User: I have a nanobody design against an FCP1 homology domain-containing protein from Metakinetoplastina. How does it sit on the target?

Target: MKATKAKSGNTATNAVPFNNAPLKIVFLDCDGVVSPFGGPLFAPRQMKFLADIINGSGAQIVLSSSWRTTDFGRKEVARQLTQFGMPVFIDCTPTLPDKPRSVEILSWIDSNKRKYNIVNFVALDDINLPLSAPDRNFFARHAIVTNATTGLTEANVKQALQMLSDTNNI

Starting nanobody: QVQLVESGGGLVQAGGSLRLSCAASGFTSSIRYMAWFRRAPGKEREFVAAIEWSSGRTDYTDSVKGRFTISRDHAKNTVSLQMNSLRPEDTAVYYCATNDFDTARWYWGQGTRVTVSA

Predicted complex (target, then binder):
Amino acid sequence: MKATKAKSGNTATNAVPFNNAPLKIVFLDCDGVVSPFGGPLFAPRQMKFLADIINGSGAQIVLSSSWRTTDFGRKEVARQLTQFGMPVFIDCTPTLPDKPRSVEILSWIDSNKRKYNIVNFVALDDINLPLSAPDRNFFARHAIVTNATTGLTEANVKQALQMLSDTNNI
Amino acid sequence: QVQLVESGGGLVQAGGSLRLSCAASGFTSSIRYMAWFRRAPGKEREFVAAIEWSSGRTDYTDSVKGRFTISRDHAKNTVSLQMNSLRPEDTAVYYCATNDFDTARWYWGQGTRVTVSA
Repeated sequence: MKATKAKSGNTATNAVPFNNAPLKIVFLDCDGVVSPFGGPLFAPRQMKFLADIINGSGAQIVLSSSWRTTDFGRKEVARQLTQFGMPVFIDCTPTLPDKPRSVEILSWIDSNKRKYNIVNFVALDDINLPLSAPDRNFFARHAIVTNATTGLTEANVKQALQMLSDTNNI
Repeated sequence: QVQLVESGGGLVQAGGSLRLSCAASGFTSSIRYMAWFRRAPGKEREFVAAIEWSSGRTDYTDSVKGRFTISRDHAKNTVSLQMNSLRPEDTAVYYCATNDFDTARWYWGQGTRVTVSA
């Protein structure tokens, strides 16, 4: 299978190939989302709800969790995703010291928009990401803020699928 | 049923040391990992350190490398976290967690408080 090259006339001699296929992203936090406080890590019920979001939307996963910062954590999240019938995450958000997670998420999008046709995203997190975002109203249209003690719920699945149904919401 | 009992938390001055312990009991299969997590007030829970039970391989979050050492005692089914050169930003509730081979489930302790004063 041959790689698709960027169009001529841009910085083509140094260009990264652009994948034009529409890409939806779920930015995944683990703790308080699929690992509710007081419950098991990677709880089966919440992992099944995550699978419903991924399978129903066709989204790819980018890991935004503190689990992303170590080899142990990345391997364990990948193993858990596979065990529940999901693809592994395609990338992790950058670690930006002294920046909130909302900025780490936006930084990933900005850094990768030359590589992917990113058409929509949802962030799943128990942190109220819009409150720390540069544009609160924009981020609120893309954030599902879970209750940390329950994690993902069936209502969150329906909300995420509705939010991800649009192919031009970036 | 799996039970995790943490101990060793307390109040310590910056630059000091503290040793946490976690005893695991009640599991029906072999331990895969034991790990420490922490949560500071107003912050998300973060990974601190893990040890793969059979091999002894360890991993640490960057902010604790060179200061914290995780170790295991097979005979007592305990994991310890030696915390040296403590800083005020290490103030948190520290949680022990374990993962077993058969279910791939993680189990979680009640936590032990560490307070590092300036």

Reply: It uses both its CDR loops and its framework. Numbering each chain sequentially, binder Y33, F47, A50 and D59 gather around target F72. W106 in CDR3 lies against target L41, F42, F72 and E76, while framework F37 and W108 meet target W67 and L41, respectively. All structures and effects here are computed predictions, untested by experiment.

User: What does F101→E do?

Reply: It is predicted to boost binding greatly, and this mutant becomes the running best. In CDR3, F101 has no stable contact, and E101 only grazes target R79. Elsewhere, binder N99 gains a hydrogen bond to target E76, and binder R45 one to the backbone of target G39. An acid may suit the surroundings of R79 better than an unused hydrophobic ring does.

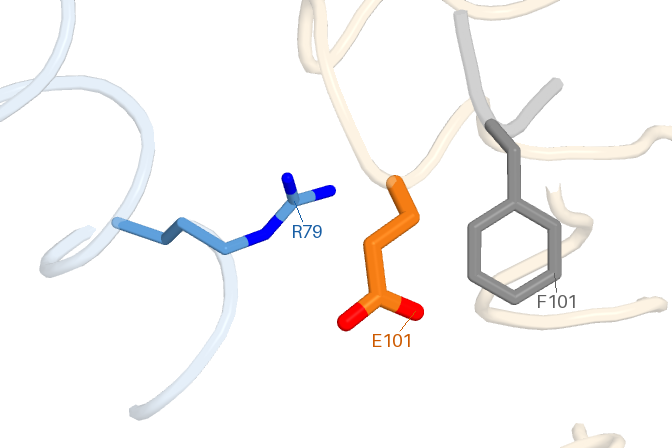
F101→E beside target R79, with the old side chain gray, the new one orange and target residues blue. These views use one predicted model apiece and draw its polar contacts as dashes; the description keeps to bonds found in a majority of the models.

User: With E101 in place, what about Y33→M?

Reply: Predicted binding is weaker, so Y33 stays. Both side chains reach target F72 from CDR1, but the new hydrogen bonds from binder R45 and N99 disappear. A flat ring probably fits F72 better than flexible methionine.

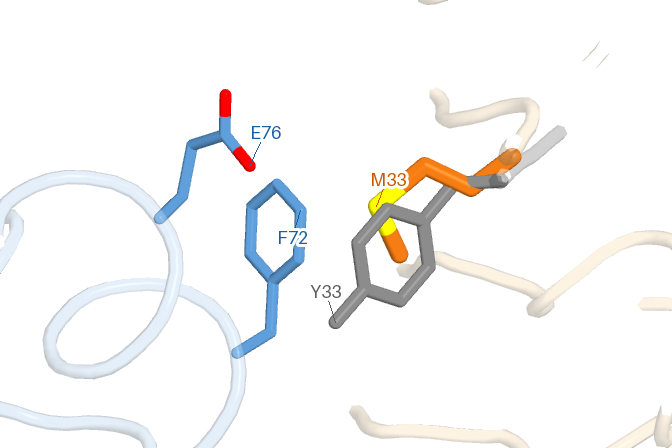
Y33→M with target F72 and E76.

User: And R57→Y + D59→Q + N99→S + D102→R?

Reply: The combination is predicted to be very harmful and is dropped. In CDR2, Y57 loses arginine's salt bridge to target D71, and Q59 bonds to the backbone of target F72 but no longer that of D71. In CDR3, S99 keeps a hydrogen bond to target R79 but loses E76, while position 102 stays peripheral. No single change can be blamed.

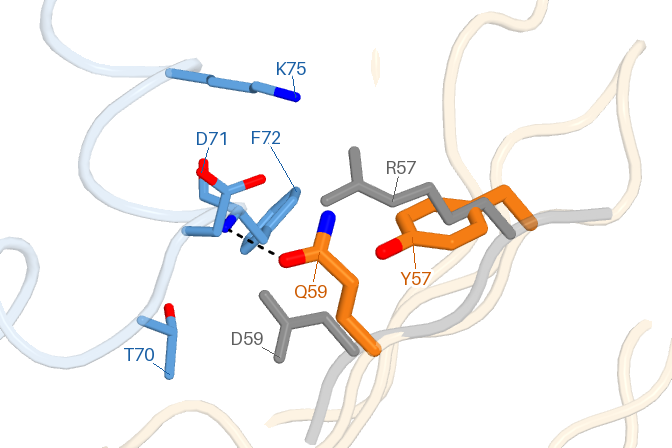
D59→Q and R57→Y with target T70, D71, F72 and K75.

User: How does D59→N fare alone?

Reply: It is expected to reduce affinity sharply, so D59 remains. The aspartate rests against target T70 and F72 and hydrogen-bonds to the backbone of D71 and F72, whereas asparagine keeps only the F72 contacts. A carboxylate accepts hydrogen bonds on both oxygens, which may outweigh any repulsion from nearby target D71.

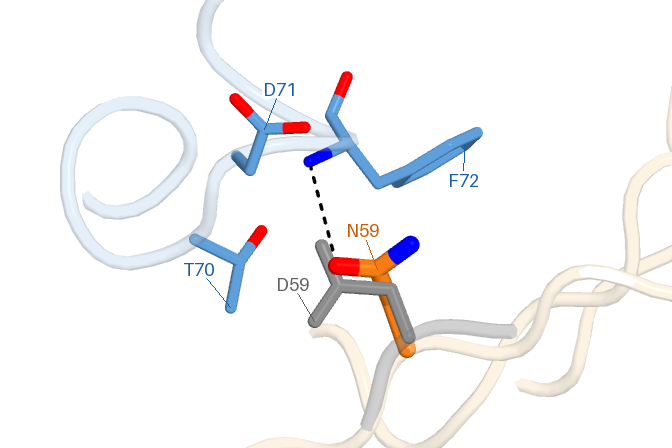
D59→N with target T70, D71 and F72.

User: What happens with Y33→F + N99→F + T103→D + W106→R?

Reply: Predicted binding is much weaker, and the running best stands. The pose shifts, and R106 merely brushes target P40, where tryptophan lay against L41, F72 and E76. F33 still meets target F72, F99 trades hydrogen bonds for packing, and D103 forms a salt bridge with target R79. Losing the large ring is a plausible cause, though it is not isolated here.

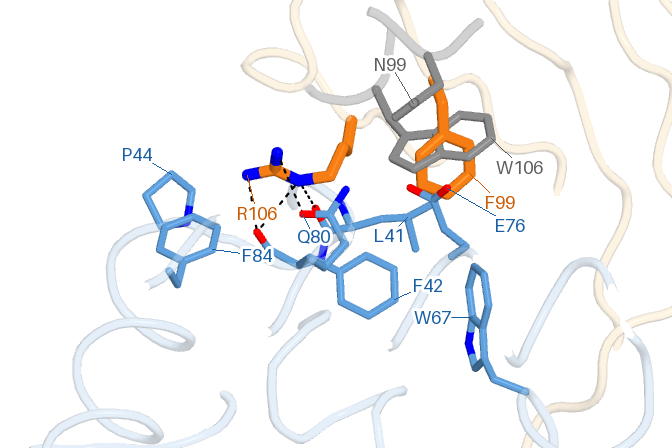
W106→R and N99→F among target residues including L41, W67 and E76.

User: What about D59→F?

Reply: This is predicted to be strongly deleterious and is not kept. Phenylalanine touches target F72, but its side chain cannot hydrogen-bond to the backbone there. Hydrophobic contact apparently cannot replace those bonds.

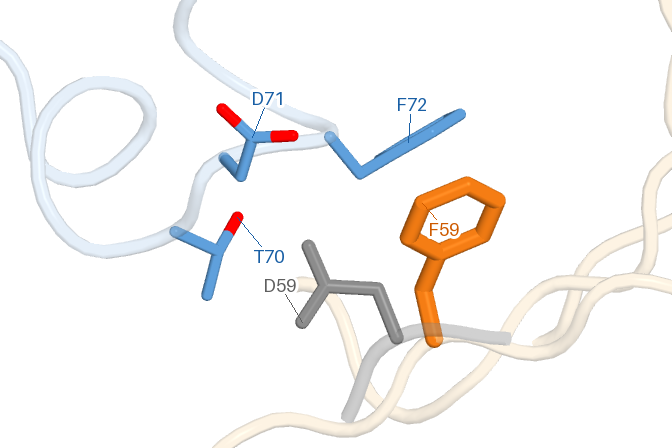
D59→F beside target T70, D71 and F72.

User: And T103→L?

Reply: It is predicted to diminish binding, so T103 stays. Either side chain in this CDR3 position only skims target Q83. Binder E44 ends up near the like-charged target D29 and D126, but the local contacts do not explain the result.

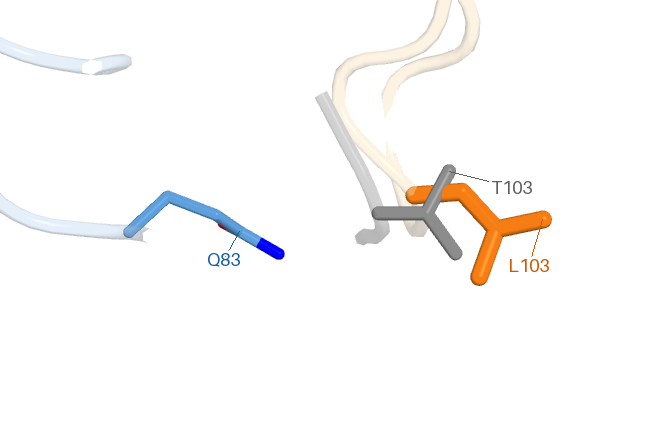
T103→L near target Q83.

User: How does N99→E + T103→Y + A104→R + W106→S compare?

Reply: Expected affinity falls steeply, and the mutant is set aside. It has no reliable pose, so its contacts cannot be described. In the running best, N99 hydrogen-bonds to target E76 and R79, A104 meets target Q80 and Q83, and W106 supplies broad packing. Replacing them together probably removes much of CDR3's hold.

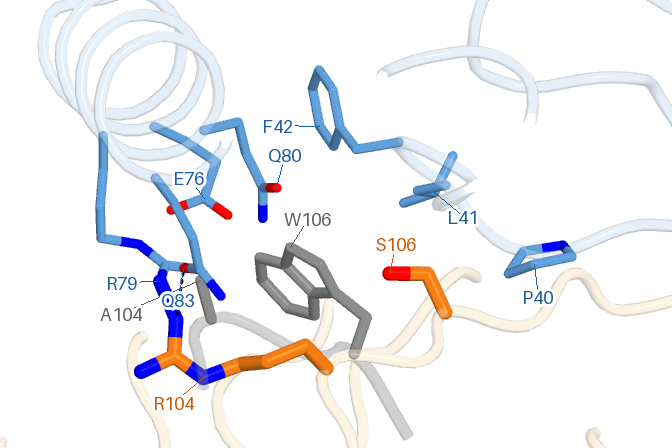
W106→S and A104→R with target residues including L41, E76, Q80 and Q83.

User: What does Y33→F do by itself?

Reply: It is predicted to be beneficial, and joins E101 in the running best. The ring still lies against target F72, consistent with an aromatic preference here. Binder E101 and D102 gain backbone hydrogen bonds to target R79 and Q83, respectively, while W106 exchanges target F72 for W67 and loses its hydrogen bond to E76. Why removing the hydroxyl helps is unclear locally.

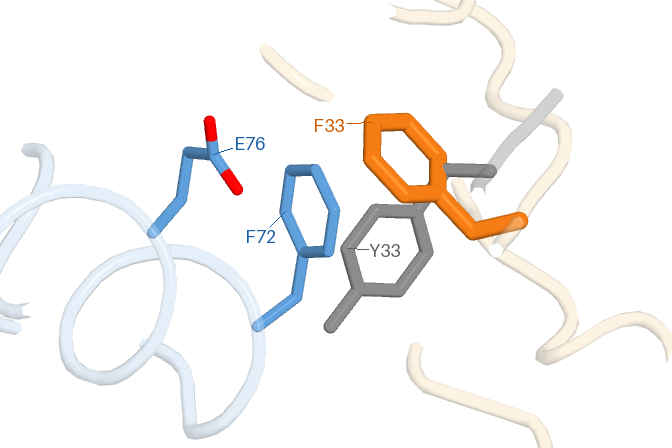
Y33→F with target F72 and E76.

User: From there, what about R32→G + A50→I + D102→T + W106→N?

Reply: Predicted binding is far weaker, so none of these carries forward. The mutant cannot be placed on the target with confidence. It gives up R32, which forms a salt bridge from CDR1 to target E76, and the W106 ring, and it adds bulk where A50 meets target F72. Any of these might contribute.

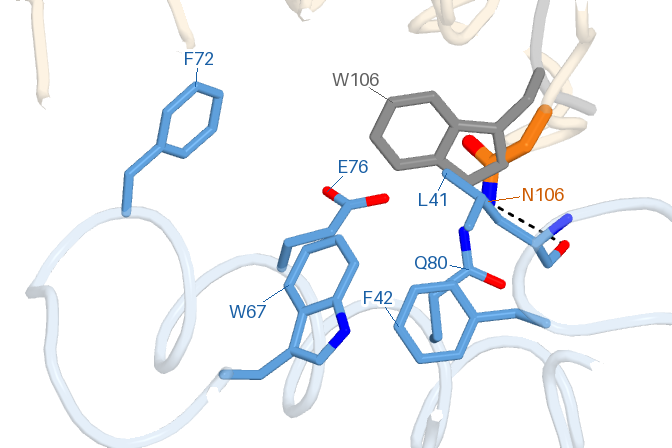
W106→N with target residues including L41, W67, F72 and E76.

User: And D59→S?

Reply: That change is predicted to be very harmful, leaving D59 in place. Serine makes only glancing contact with target D71 and F72, and the hydrogen bonds to their backbone vanish. It is polar, but probably too short to stand in for the carboxylate.

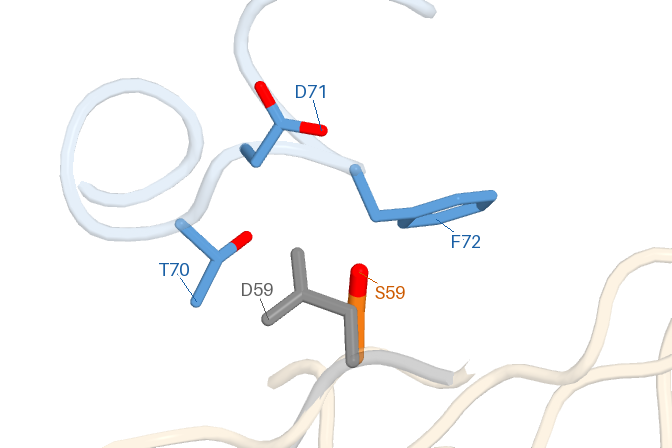
D59→S near target T70, D71 and F72.

User: What comes of R32→Y + R57→S + D102→G + A104→G?

Reply: Together they are expected to reduce affinity greatly, and the running best is unchanged. Binder positions 32 and 57 lose their salt bridges to target E76 and D71, and position 102 its backbone bond to target Q83, although G104 gains one to Q80. Lost charge pairs and a CDR3 loosened by glycines could both matter.

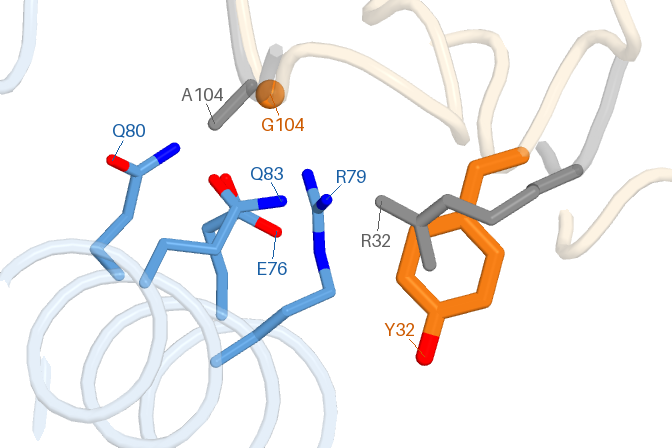
A104→G and R32→Y with target E76, R79, Q80 and Q83.

User: How about R32→K + F33→N + A50→V + E52→I?

Reply: This mutant is predicted to be strongly deleterious and is discarded. K32 stays against target R79, a like charge, without the salt bridge to E76. N33 and V50 still contact target F72, while I52 hardly reaches it. Losing the ring at 33 may hurt, but the effects cannot be separated.

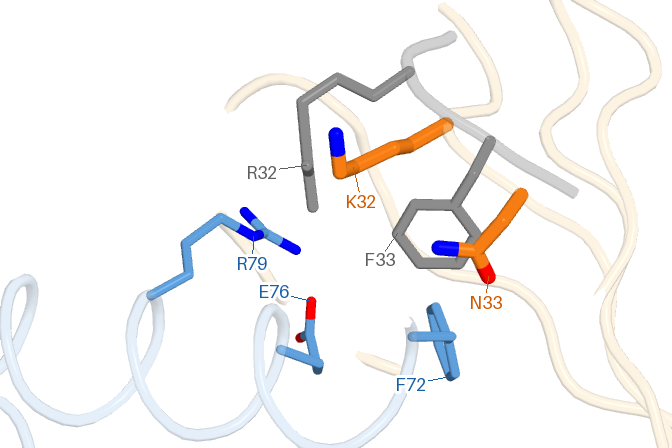
R32→K and F33→N with target F72, E76 and R79.

User: And R32→K + F33→Y + D100→K + T103→D?

Reply: Predicted binding is stronger, making this the running best. In CDR3, K100 and D103 go from marginal contacts to backbone hydrogen bonds with target R79, as binder N99 and E101 lose their bonds to it. K32 gives up the salt bridge to target E76, Y33 stays on target F72, and W106 regains its F72 contact and E76 hydrogen bond. The loop may settle better around R79, but the gain belongs to the whole set.

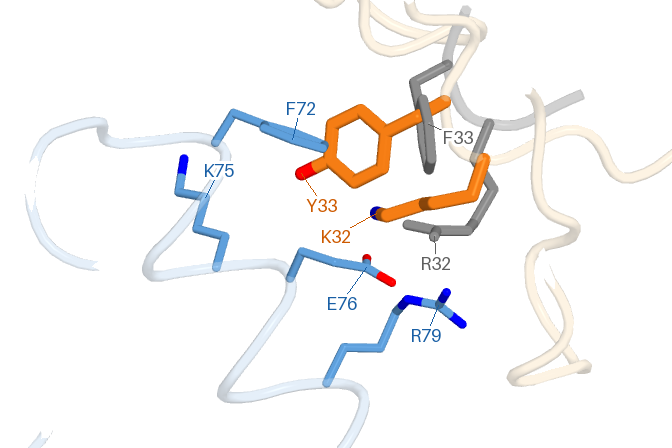
F33→Y and R32→K with target F72, K75, E76 and R79.

User: What does D59→K do on that background?

Reply: It is predicted to diminish binding severely and is not adopted. The nanobody takes a different pose, with K59 against target F37 and in a salt bridge with target D126. Aspartate's bonds to the backbone of target D71 and F72 are gone, presumably because a long, positive side chain cannot accept them.

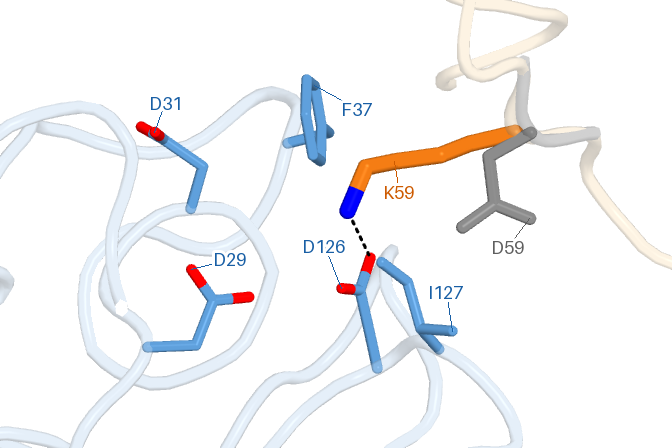
D59→K, with the old binder laid onto the new pose, near target D29, D31, F37, D126 and I127.

User: Which design comes out best overall?

Reply: The one carrying R32→K + D100→K + F101→E + T103→D relative to the start, with position 33 back to tyrosine. Its predicted binding is much stronger than the starting design's, and its interface is modelled with confidence.

Sequence: QVQLVESGGGLVQAGGSLRLSCAASGFTSSIKYMAWFRRAPGKEREFVAAIEWSSGRTDYTDSVKGRFTISRDHAKNTVSLQMNSLRPEDTAVYYCATNKEDDARWYWGQGTRVTVSA

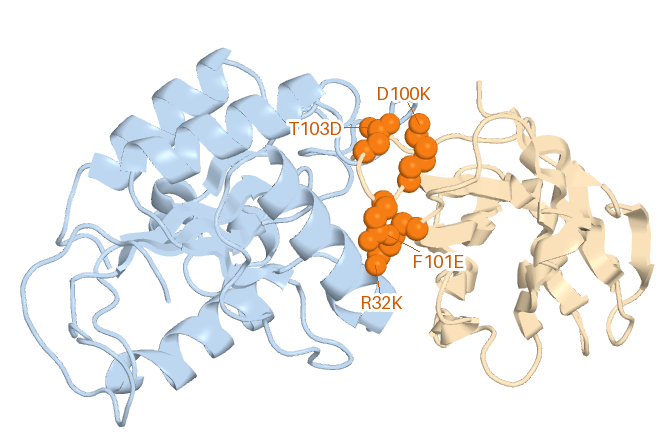
The whole final complex, with the target pale blue, the binder pale orange and side chains that differ from the start as orange spheres.

User: What does this target want from a binder?

Reply: Most clearly, the predictions favor aspartate at binder position 59, bonding to the backbone of target D71 and F72. Asparagine, phenylalanine, serine and lysine each do far worse. Against target F72 they favor an aromatic ring at 33: phenylalanine wins the direct comparison, though the best design has tyrosine.

They also favor keeping W106 across target L41, F72 and E76, although it is only ever replaced alongside other changes. Binder F47 and A50 complete the packing around target F72, and framework F37, R45 and W108 cover target L41. Near target R79, the predictions favor a polar CDR3, with glutamate at 101 and, as part of a set, K100 and D103.

Avoid phenylalanine at 101, leucine at 103 and methionine at 33, be wary of combinations that remove R57, N99 or W106, and above all leave D59 in place.